# Fitting a helical minibinder to the strands and loops of TrkA

An exposed β-sheet poses an awkward chemical problem. Its branched hydrocarbon side chains offer few hydrogen bonds, while the loops around it present polar backbone that loses water when covered. The site studied here, on the potassium transporter protein TrkA from Halobacteria, combined both kinds of surface. No binding assay stands behind what follows: every structure and every outcome came from computation.

Target sequence: MRVYETDIPGVGRRFELPLAGDASVVVVLHHDGRCELYRRDNPDADGEKILDLSGEQANTLGSILEGAYFESVDVDELTVPLGDAIIEWVEVTADSPITGETLSSAGIREGTGVTIIAIQRGDDTVSNPGPDFELTEGDILVGVGTREEHTAFSDTVTPDE

Starting binder, a three-helix design of 87 residues: HKKSSSSSPDRRVEILFKIFEDIMDDLEEQKDNGEDKEETKKKAQLLRQFIKFVAQYIKKHGANEEVKRLLRRMKRLLRRFLRKLER

Folding the sequences together gives this model.
Amino acid sequence: MRVYETDIPGVGRRFELPLAGDASVVVVLHHDGRCELYRRDNPDADGEKILDLSGEQANTLGSILEGAYFESVDVDELTVPLGDAIIEWVEVTADSPITGETLSSAGIREGTGVTIIAIQRGDDTVSNPGPDFELTEGDILVGVGTREEHTAFSDTVTPDE
Amino acid sequence: HKKSSSSSPDRRVEILFKIFEDIMDDLEEQKDNGEDKEETKKKAQLLRQFIKFVAQYIKKHGANEEVKRLLRRMKRLLRRFLRKLER
């Protein structure tokens, strides 16, 4: 399947996307962001305008079509009903109880609920580290969880004072 | 009390978004063969946590286009995983 693109001097760009059968949709994207959609029933047919979208409407429709649309209400809902998703950094020190352990043997998720999503070692960042990753002095553990889980996580990693 | 002094908040955020990008790349690449429902549930749960964090970040600091694009990418992938779980 190919998208056919043509520049329209002084107006914008024209795209044509083939649909099922001989039909196609023509998109005229204006320089100001306004967007017009036409349907062609076959390659010989004149296009029939089906939508005239502002720039904001075109952006929103695009997000819906790619399955990425979220309303601002969804943002508030994610924050309020489910509690906060907090990401914290905790350094492994030489006297940390988990120094020398693997991620699996340290039991961080099982003991605290925190999921380790990355480990920073020197200038390197290891995303999504495996269970056999051995923790060493100076490692910075990046974890995601609730505030309560992070309190337990920090207590697990830092030595008693 | 005493915390590690190894990184500043601004640098941590930059590194965190790089971590998100790396994990997103990994999750998207695996969609060809990662068909275990248990594994898909774990991936979906991780994405929900990322979306919650990014949504909270946007609420506190506003959103530039890069952050908005990342959030849309995460939501799209989550929907694909949820559809797999329904089948």

In the starting model, binder Leu16, Phe20 and Phe53 lay against target Ile87, while binder Ile19, Ile23 and Phe50 covered target Ile117. A script chose substitutions in the binder, and each variant was compared with the parent sequence, meaning the best design so far.

## The strands and their rim

The Ile23Thr, Leu46Lys, Arg79Phe form of the binder was predicted to grip the target far less tightly. Binder Ile23 had rested on target Ile117, Leu46 had grazed it, and Arg79 had met target Gly67. The variant could not be placed reliably. A hydroxyl and a charge beside an isoleucine plausibly spoiled the hydrophobic fit, although no single substitution could be blamed.

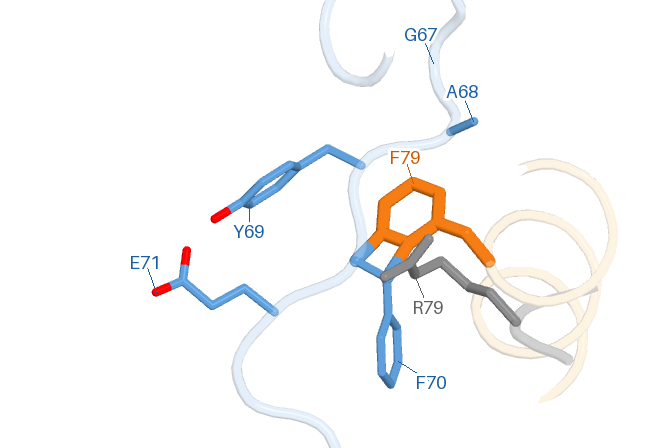
Arg79Phe near target Gly67, Ala68 and Phe70, with the old side chain gray, the new one orange and target residues blue. The close-ups each come from a single predicted structure, whose polar contacts are dashed; some don't hold up in repeat predictions, and the text doesn't count them.

The predicted interaction between the target and the Arg12Lys, Ala55Pro variant suffered badly, leaving no dependable binding mode. Binder Arg12 had leaned on target Trp89, and lysine lacks the flat guanidinium that suits an indole ring. Ala55 had made no lasting contact, but proline there may have disrupted the second helix.

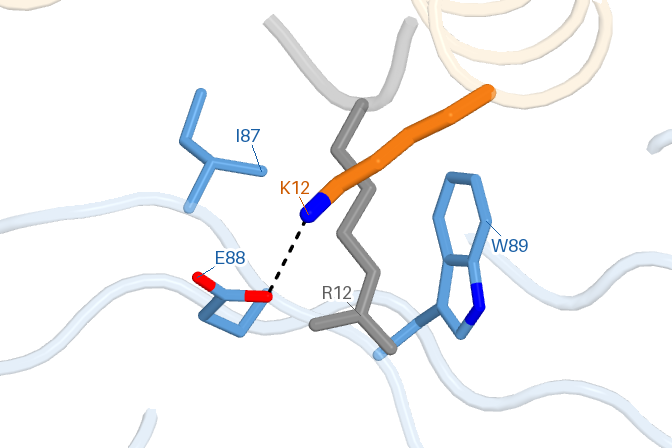
Arg12Lys beside target Ile87, Glu88 and Trp89.

As far as predicted binding went, Ser6Ala with Lys75Met was severely detrimental. Neither binder residue had touched the target consistently, so the contacts did not explain why the complex became so uncertain.

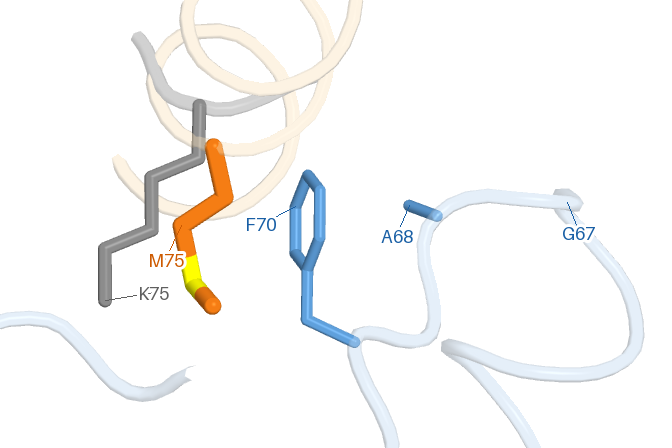
Lys75Met with target Gly67, Ala68 and Phe70.

The bottom line on Leu16Glu, Ala55Lys and Arg72Lys was much poorer predicted binding, with no trustworthy arrangement of the two chains. Binder Leu16 had sat against target Ile87, where a carboxylate would probably lose water without gaining a partner. Ala55 had stayed off the interface, and Arg72 had only brushed target Glu66.

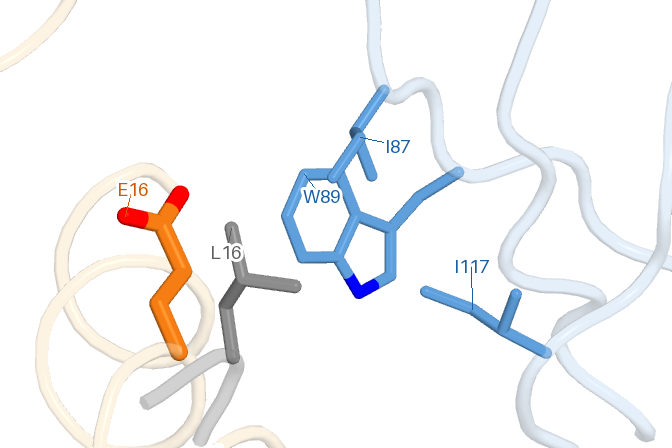
Leu16Glu overlaid on the parent's pose, near target Ile87, Trp89 and Ile117.

Modelled with the target, the Ile51Met, Arg76Tyr variant seemed a far weaker binder and found no convincing position. Binder Ile51 had lacked steady contact, and Arg76 had just reached target Glu66. Losing a positive charge near that acid might have mattered, but such slim contact explained little.

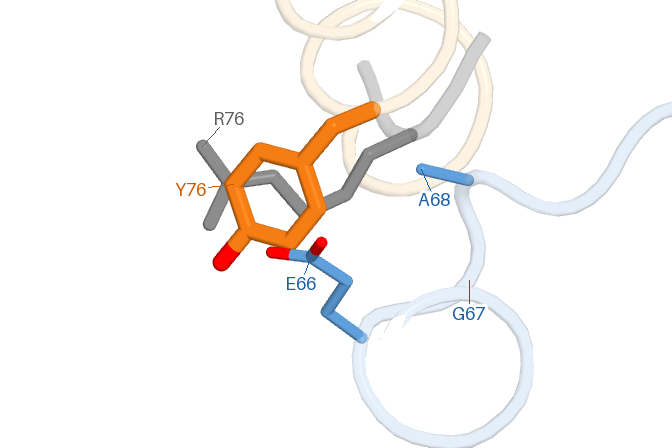
Arg76Tyr overlaid on the parent's pose, near target Glu66, Gly67 and Ala68.

## Around target Ile87 and Ala85

The Ile15Val, Phe20Tyr, Asp22Ala form was expected to hold the target much less tightly, and its placement was unresolved. Binder Ile15 had skimmed target Gln120 and Thr125, Phe20 had met target Ile87, and Asp22 had hydrogen-bonded to target Ser127. Alanine cannot make that side-chain bond, and the tyrosine hydroxyl may have been unwelcome in nonpolar surroundings.

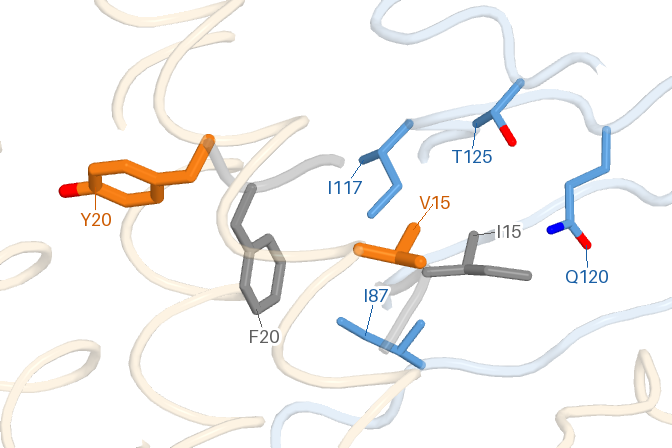
Ile15Val and Phe20Tyr overlaid on the parent's pose, with target Ile87, Ile117, Gln120 and Thr125.

With Ser4Tyr, Lys52Leu and Arg76His, the computed interaction suffered heavily. Binder Lys52 had lain against target Ala85, Arg76 had fleetingly met target Glu66, and Ser4 had no regular partner. No clear complex emerged, perhaps because positive charge was lost near the target's acidic loops.

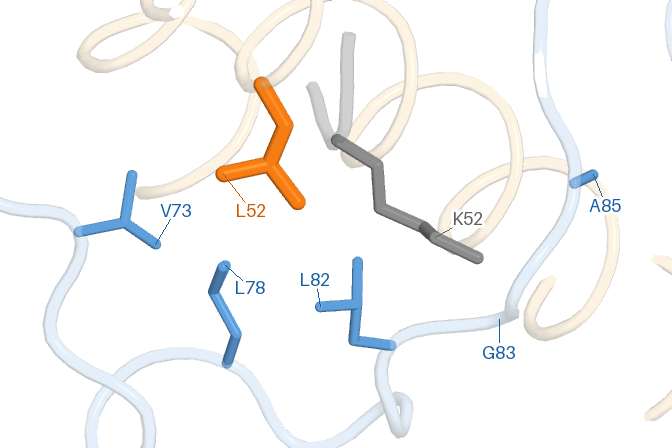
Lys52Leu with target Leu82, Gly83 and Ala85.

For predicted binding, Phe53Trp with Lys75Glu was strongly detrimental, and the model could not settle on a fit. Binder Phe53 had pressed against target Ile87, where an indole may have been too bulky. The charge reversal at binder position 75, which had no steady contact, could also have contributed.

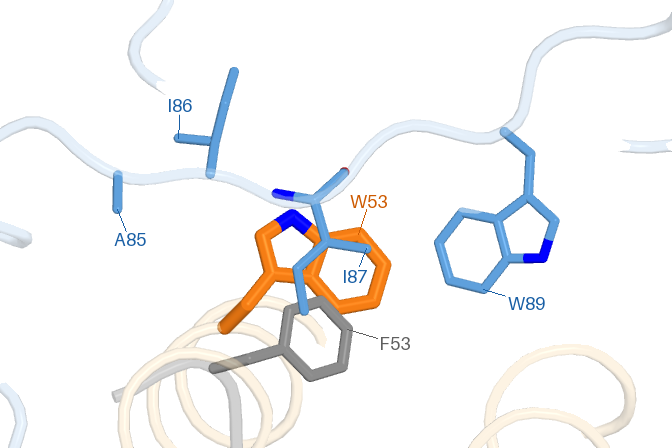
Phe53Trp beside target Ala85, Ile87 and Trp89.

Leu46Pro, Lys52Glu and Lys75Arg added up to far poorer computed binding, without a credible docking geometry. Binder Leu46 had lightly touched target Ile117, Lys52 had met target Ala85, and Lys75 had no consistent partner. Proline probably strained the helix, and glutamate may have been repelled by target Asp84.

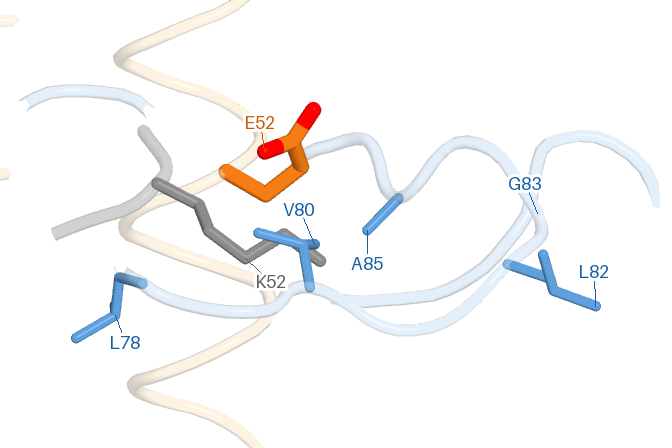
Lys52Glu with target Val80, Leu82, Gly83 and Ala85.

## Target Trp89, Val144 and the adjoining loop

In the model, the Ser6Pro, Arg12Met, Leu16Met variant looked a much weaker binder, with no well-defined position. Binder Ser6 had been off the interface, but Arg12 and Leu16 had covered target Trp89 and Ile87. Methionine is hydrophobic, yet it offers neither arginine's cation nor leucine's branched shape, and either might have been missed.

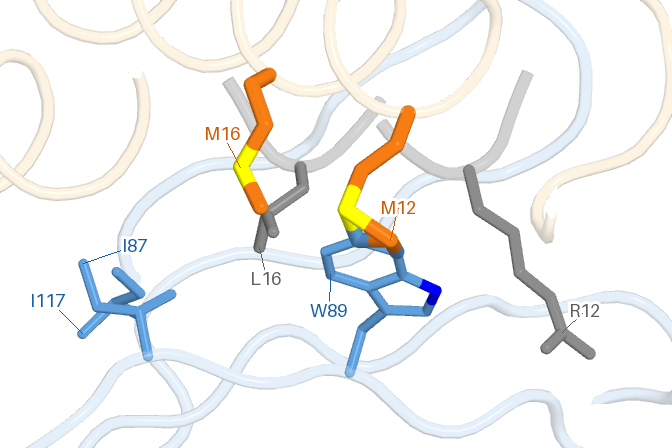
Leu16Met and Arg12Met near target Ile87, Trp89 and Ile117.

The Phe20Trp, Gln49Val form was predicted to grip far more loosely, and its orientation was uncertain. Binder Phe20 had contacted target Ile87, and Gln49 target Val144. Tryptophan may have crowded the first site, while valine is shorter than glutamine and less comfortable in a helix.

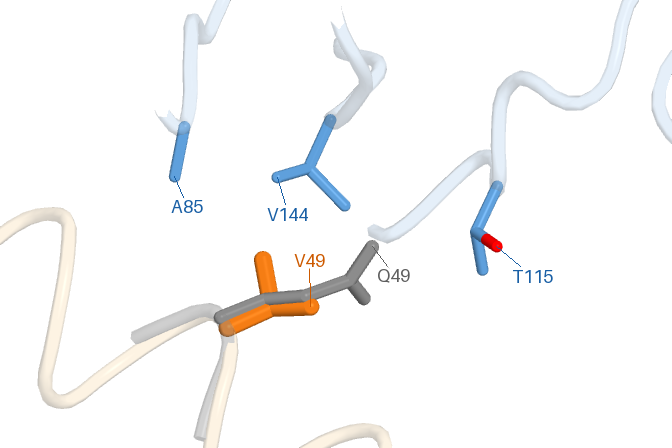
Gln49Val overlaid on the parent's pose, near target Ala85, Thr115 and Val144.

The modelled interaction suffered greatly with Arg12Met and Ala55Leu, again yielding no reliable complex. Binder Ala55 had no steady contact to lose, whereas Arg12 had lain on target Trp89. Every replacement of this arginine had fared badly, suggesting a useful cation–π pairing, though none came alone.

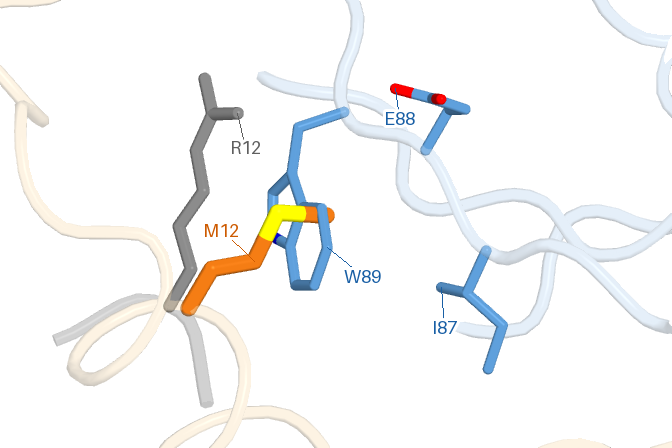
Arg12Met overlaid on the parent's pose, beside target Ile87, Glu88 and Trp89.

As far as predicted binding went, Phe53Tyr with Leu82Lys was beneficial. The binder shifted, and its Tyr53 kept the contact with target Ile87 while also reaching target Ala85. Binder position 82 had no steady contact before or after. Tyrosine may have supplied extra reach without tryptophan's width, but the credit could not be divided. This variant became the parent sequence.

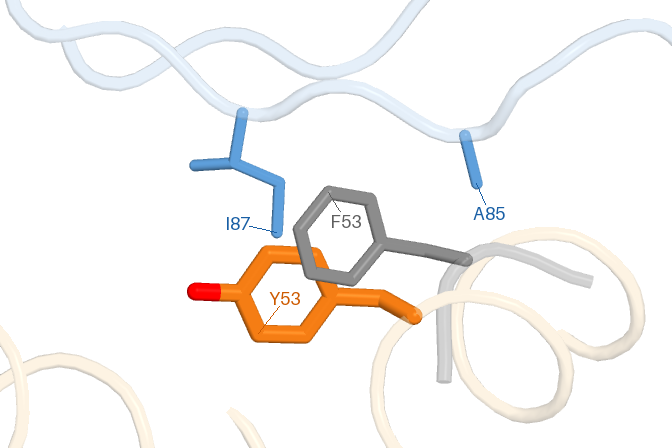
Phe53Tyr against target Ala85 and Ile87.

The bottom line on Gln45Arg and Gln49Leu was poorer predicted binding. Binder Gln45 had grazed target Val80 and Arg109, whereas Arg45 lay firmly against Val80. Binder Leu49 retained target Val144 and added Leu82 and Ala85, and in the shifted complex binder Lys52 also met target Leu82. These gains did not explain the decline, and the parent sequence stayed.

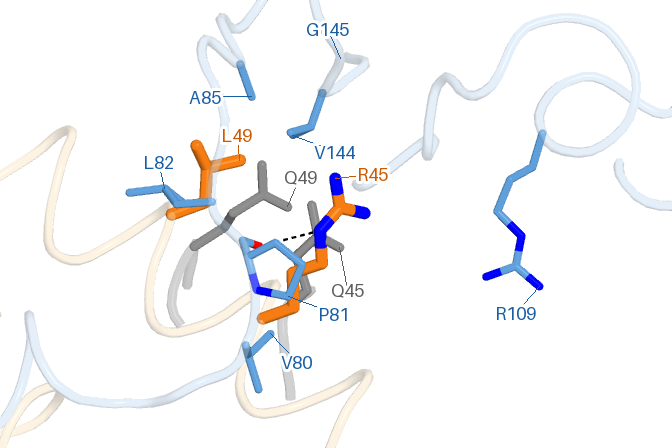
Gln49Leu and Gln45Arg with target Val80, Leu82, Ala85, Arg109 and Val144.

## The surface around target Ile117

Modelled in complex, the Leu46Asp, Lys59Arg variant appeared a far weaker binder and could not be positioned with confidence. Binder Leu46 had lightly touched target Thr115, Ile117 and Val144, while Lys59 had no lasting contact. Aspartate beside that largely nonpolar patch seemed the likelier cause.

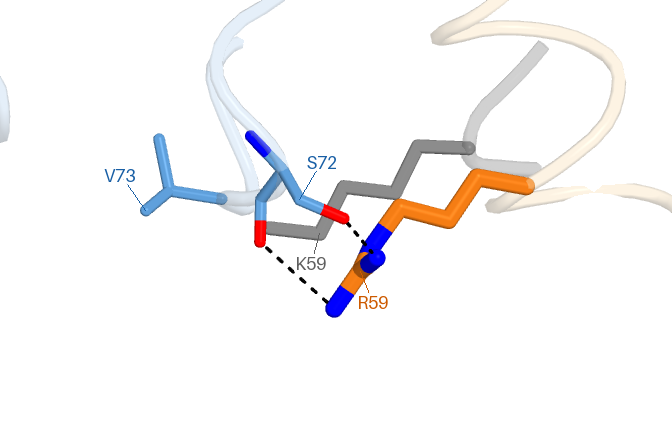
Lys59Arg with target Ser72 and Val73.

The Arg48Met, Gln49Met, Phe50Ile form was computed to grip the target much less tightly. Binder Arg48 had only brushed target Leu82, whereas Met48 engaged it and Val80. Met49 spread from target Val144 to Leu82 and Ala85 through Ile87. However, binder Ile50 gave up the phenylalanine's contact with target Ile117 and merely grazed Ile87.

As the binder moved, its Arg11 hydrogen-bonded to the backbone of target Asp123 and its Leu46 settled on target Ile117. Meanwhile binder Ile19, Phe20 and Ile23 lost target Thr125, Ile87 and Ile117, respectively. The new contacts apparently could not repay the loosening of the first helix.

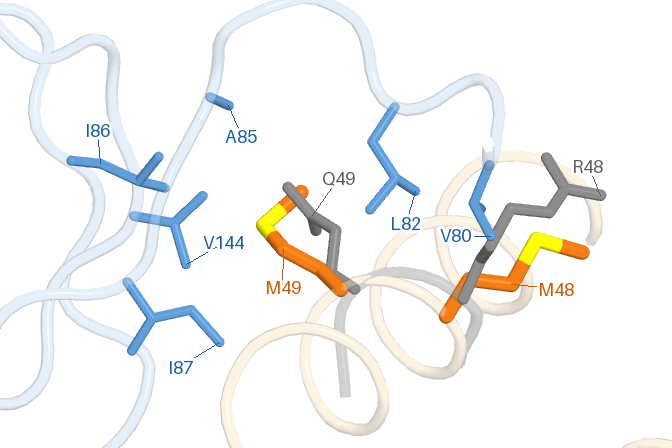
Gln49Met and Arg48Met near target Val80, Leu82, Ala85, Ile87 and Val144, with the parent overlaid on the new pose.

The predicted interaction benefited from Ile19Val, Gln45Arg and Lys59Arg. Binder Val19 kept target Ile117 and Ala118 but released Thr125. Binder position 45 lost its faint contacts with target Val80 and Arg109, and position 59 still had no steady partner. The binder shifted, bringing its Ile23 against target Asn128 and letting its Lys52 hydrogen-bond to the backbone of target Gly83. The smaller valine may have allowed this reseating, though it was never tested alone. All three substitutions were kept.

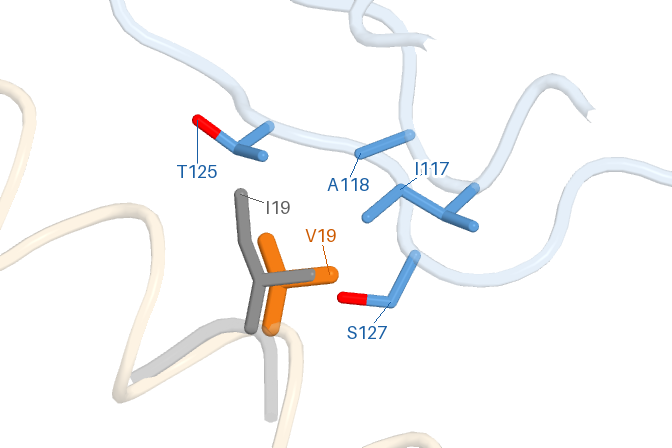
Ile19Val near target Ile117, Ala118, Thr125 and Ser127, with the parent overlaid on the new pose.

## What this target wants

That last variant was the best overall. Carrying Ile19Val, Gln45Arg, Phe53Tyr, Lys59Arg and Leu82Lys, it had a confidently modelled interface and far better predicted binding than the starting design.

Final binder: HKKSSSSSPDRRVEILFKVFEDIMDDLEEQKDNGEDKEETKKKARLLRQFIKYVAQYIRKHGANEEVKRLLRRMKRLLRRFKRKLER

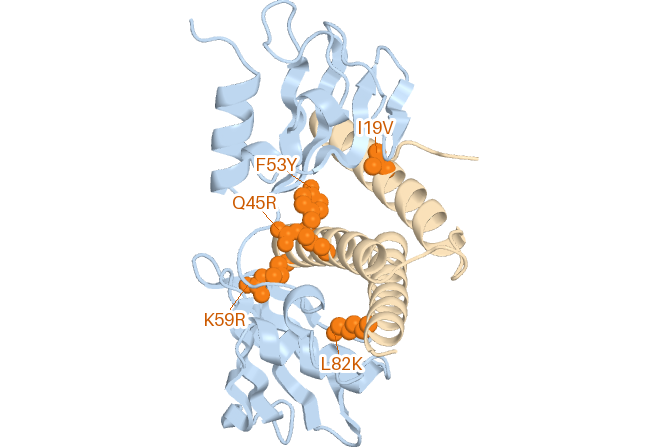
The final complex, with the target pale blue, the binder pale orange and side chains that differ from the start as orange spheres.

The predictions favored a hydrophobic center of carefully limited size. Binder Leu16, Phe20 and Tyr53 covered target Ile87, and binder Val19, Ile23 and Phe50 covered target Ile117, with binder Leu46 beside them on target Thr115. On the third helix, binder Leu78, Lys82 and Leu85 gathered around the target's own Leu78.

At the rim, the models favored polar side chains with specific partners. Binder Arg12 lay on target Trp89, Asp22 hydrogen-bonded to target Ser127, and Gln49 met target Val144. Binder Arg48 bonded to the backbone of target Glu77, and Lys52 to that of target Pro81 and Gly83.

Since substitutions always came in groups, the warnings remain inferences. The predictions argued against charge at binder positions 16 and 46, tryptophan at 20 or 53, proline within the second helix, and giving up Arg12 or Lys52. They also disfavored hydrophobic replacements for Gln49, even when these touched more of the target.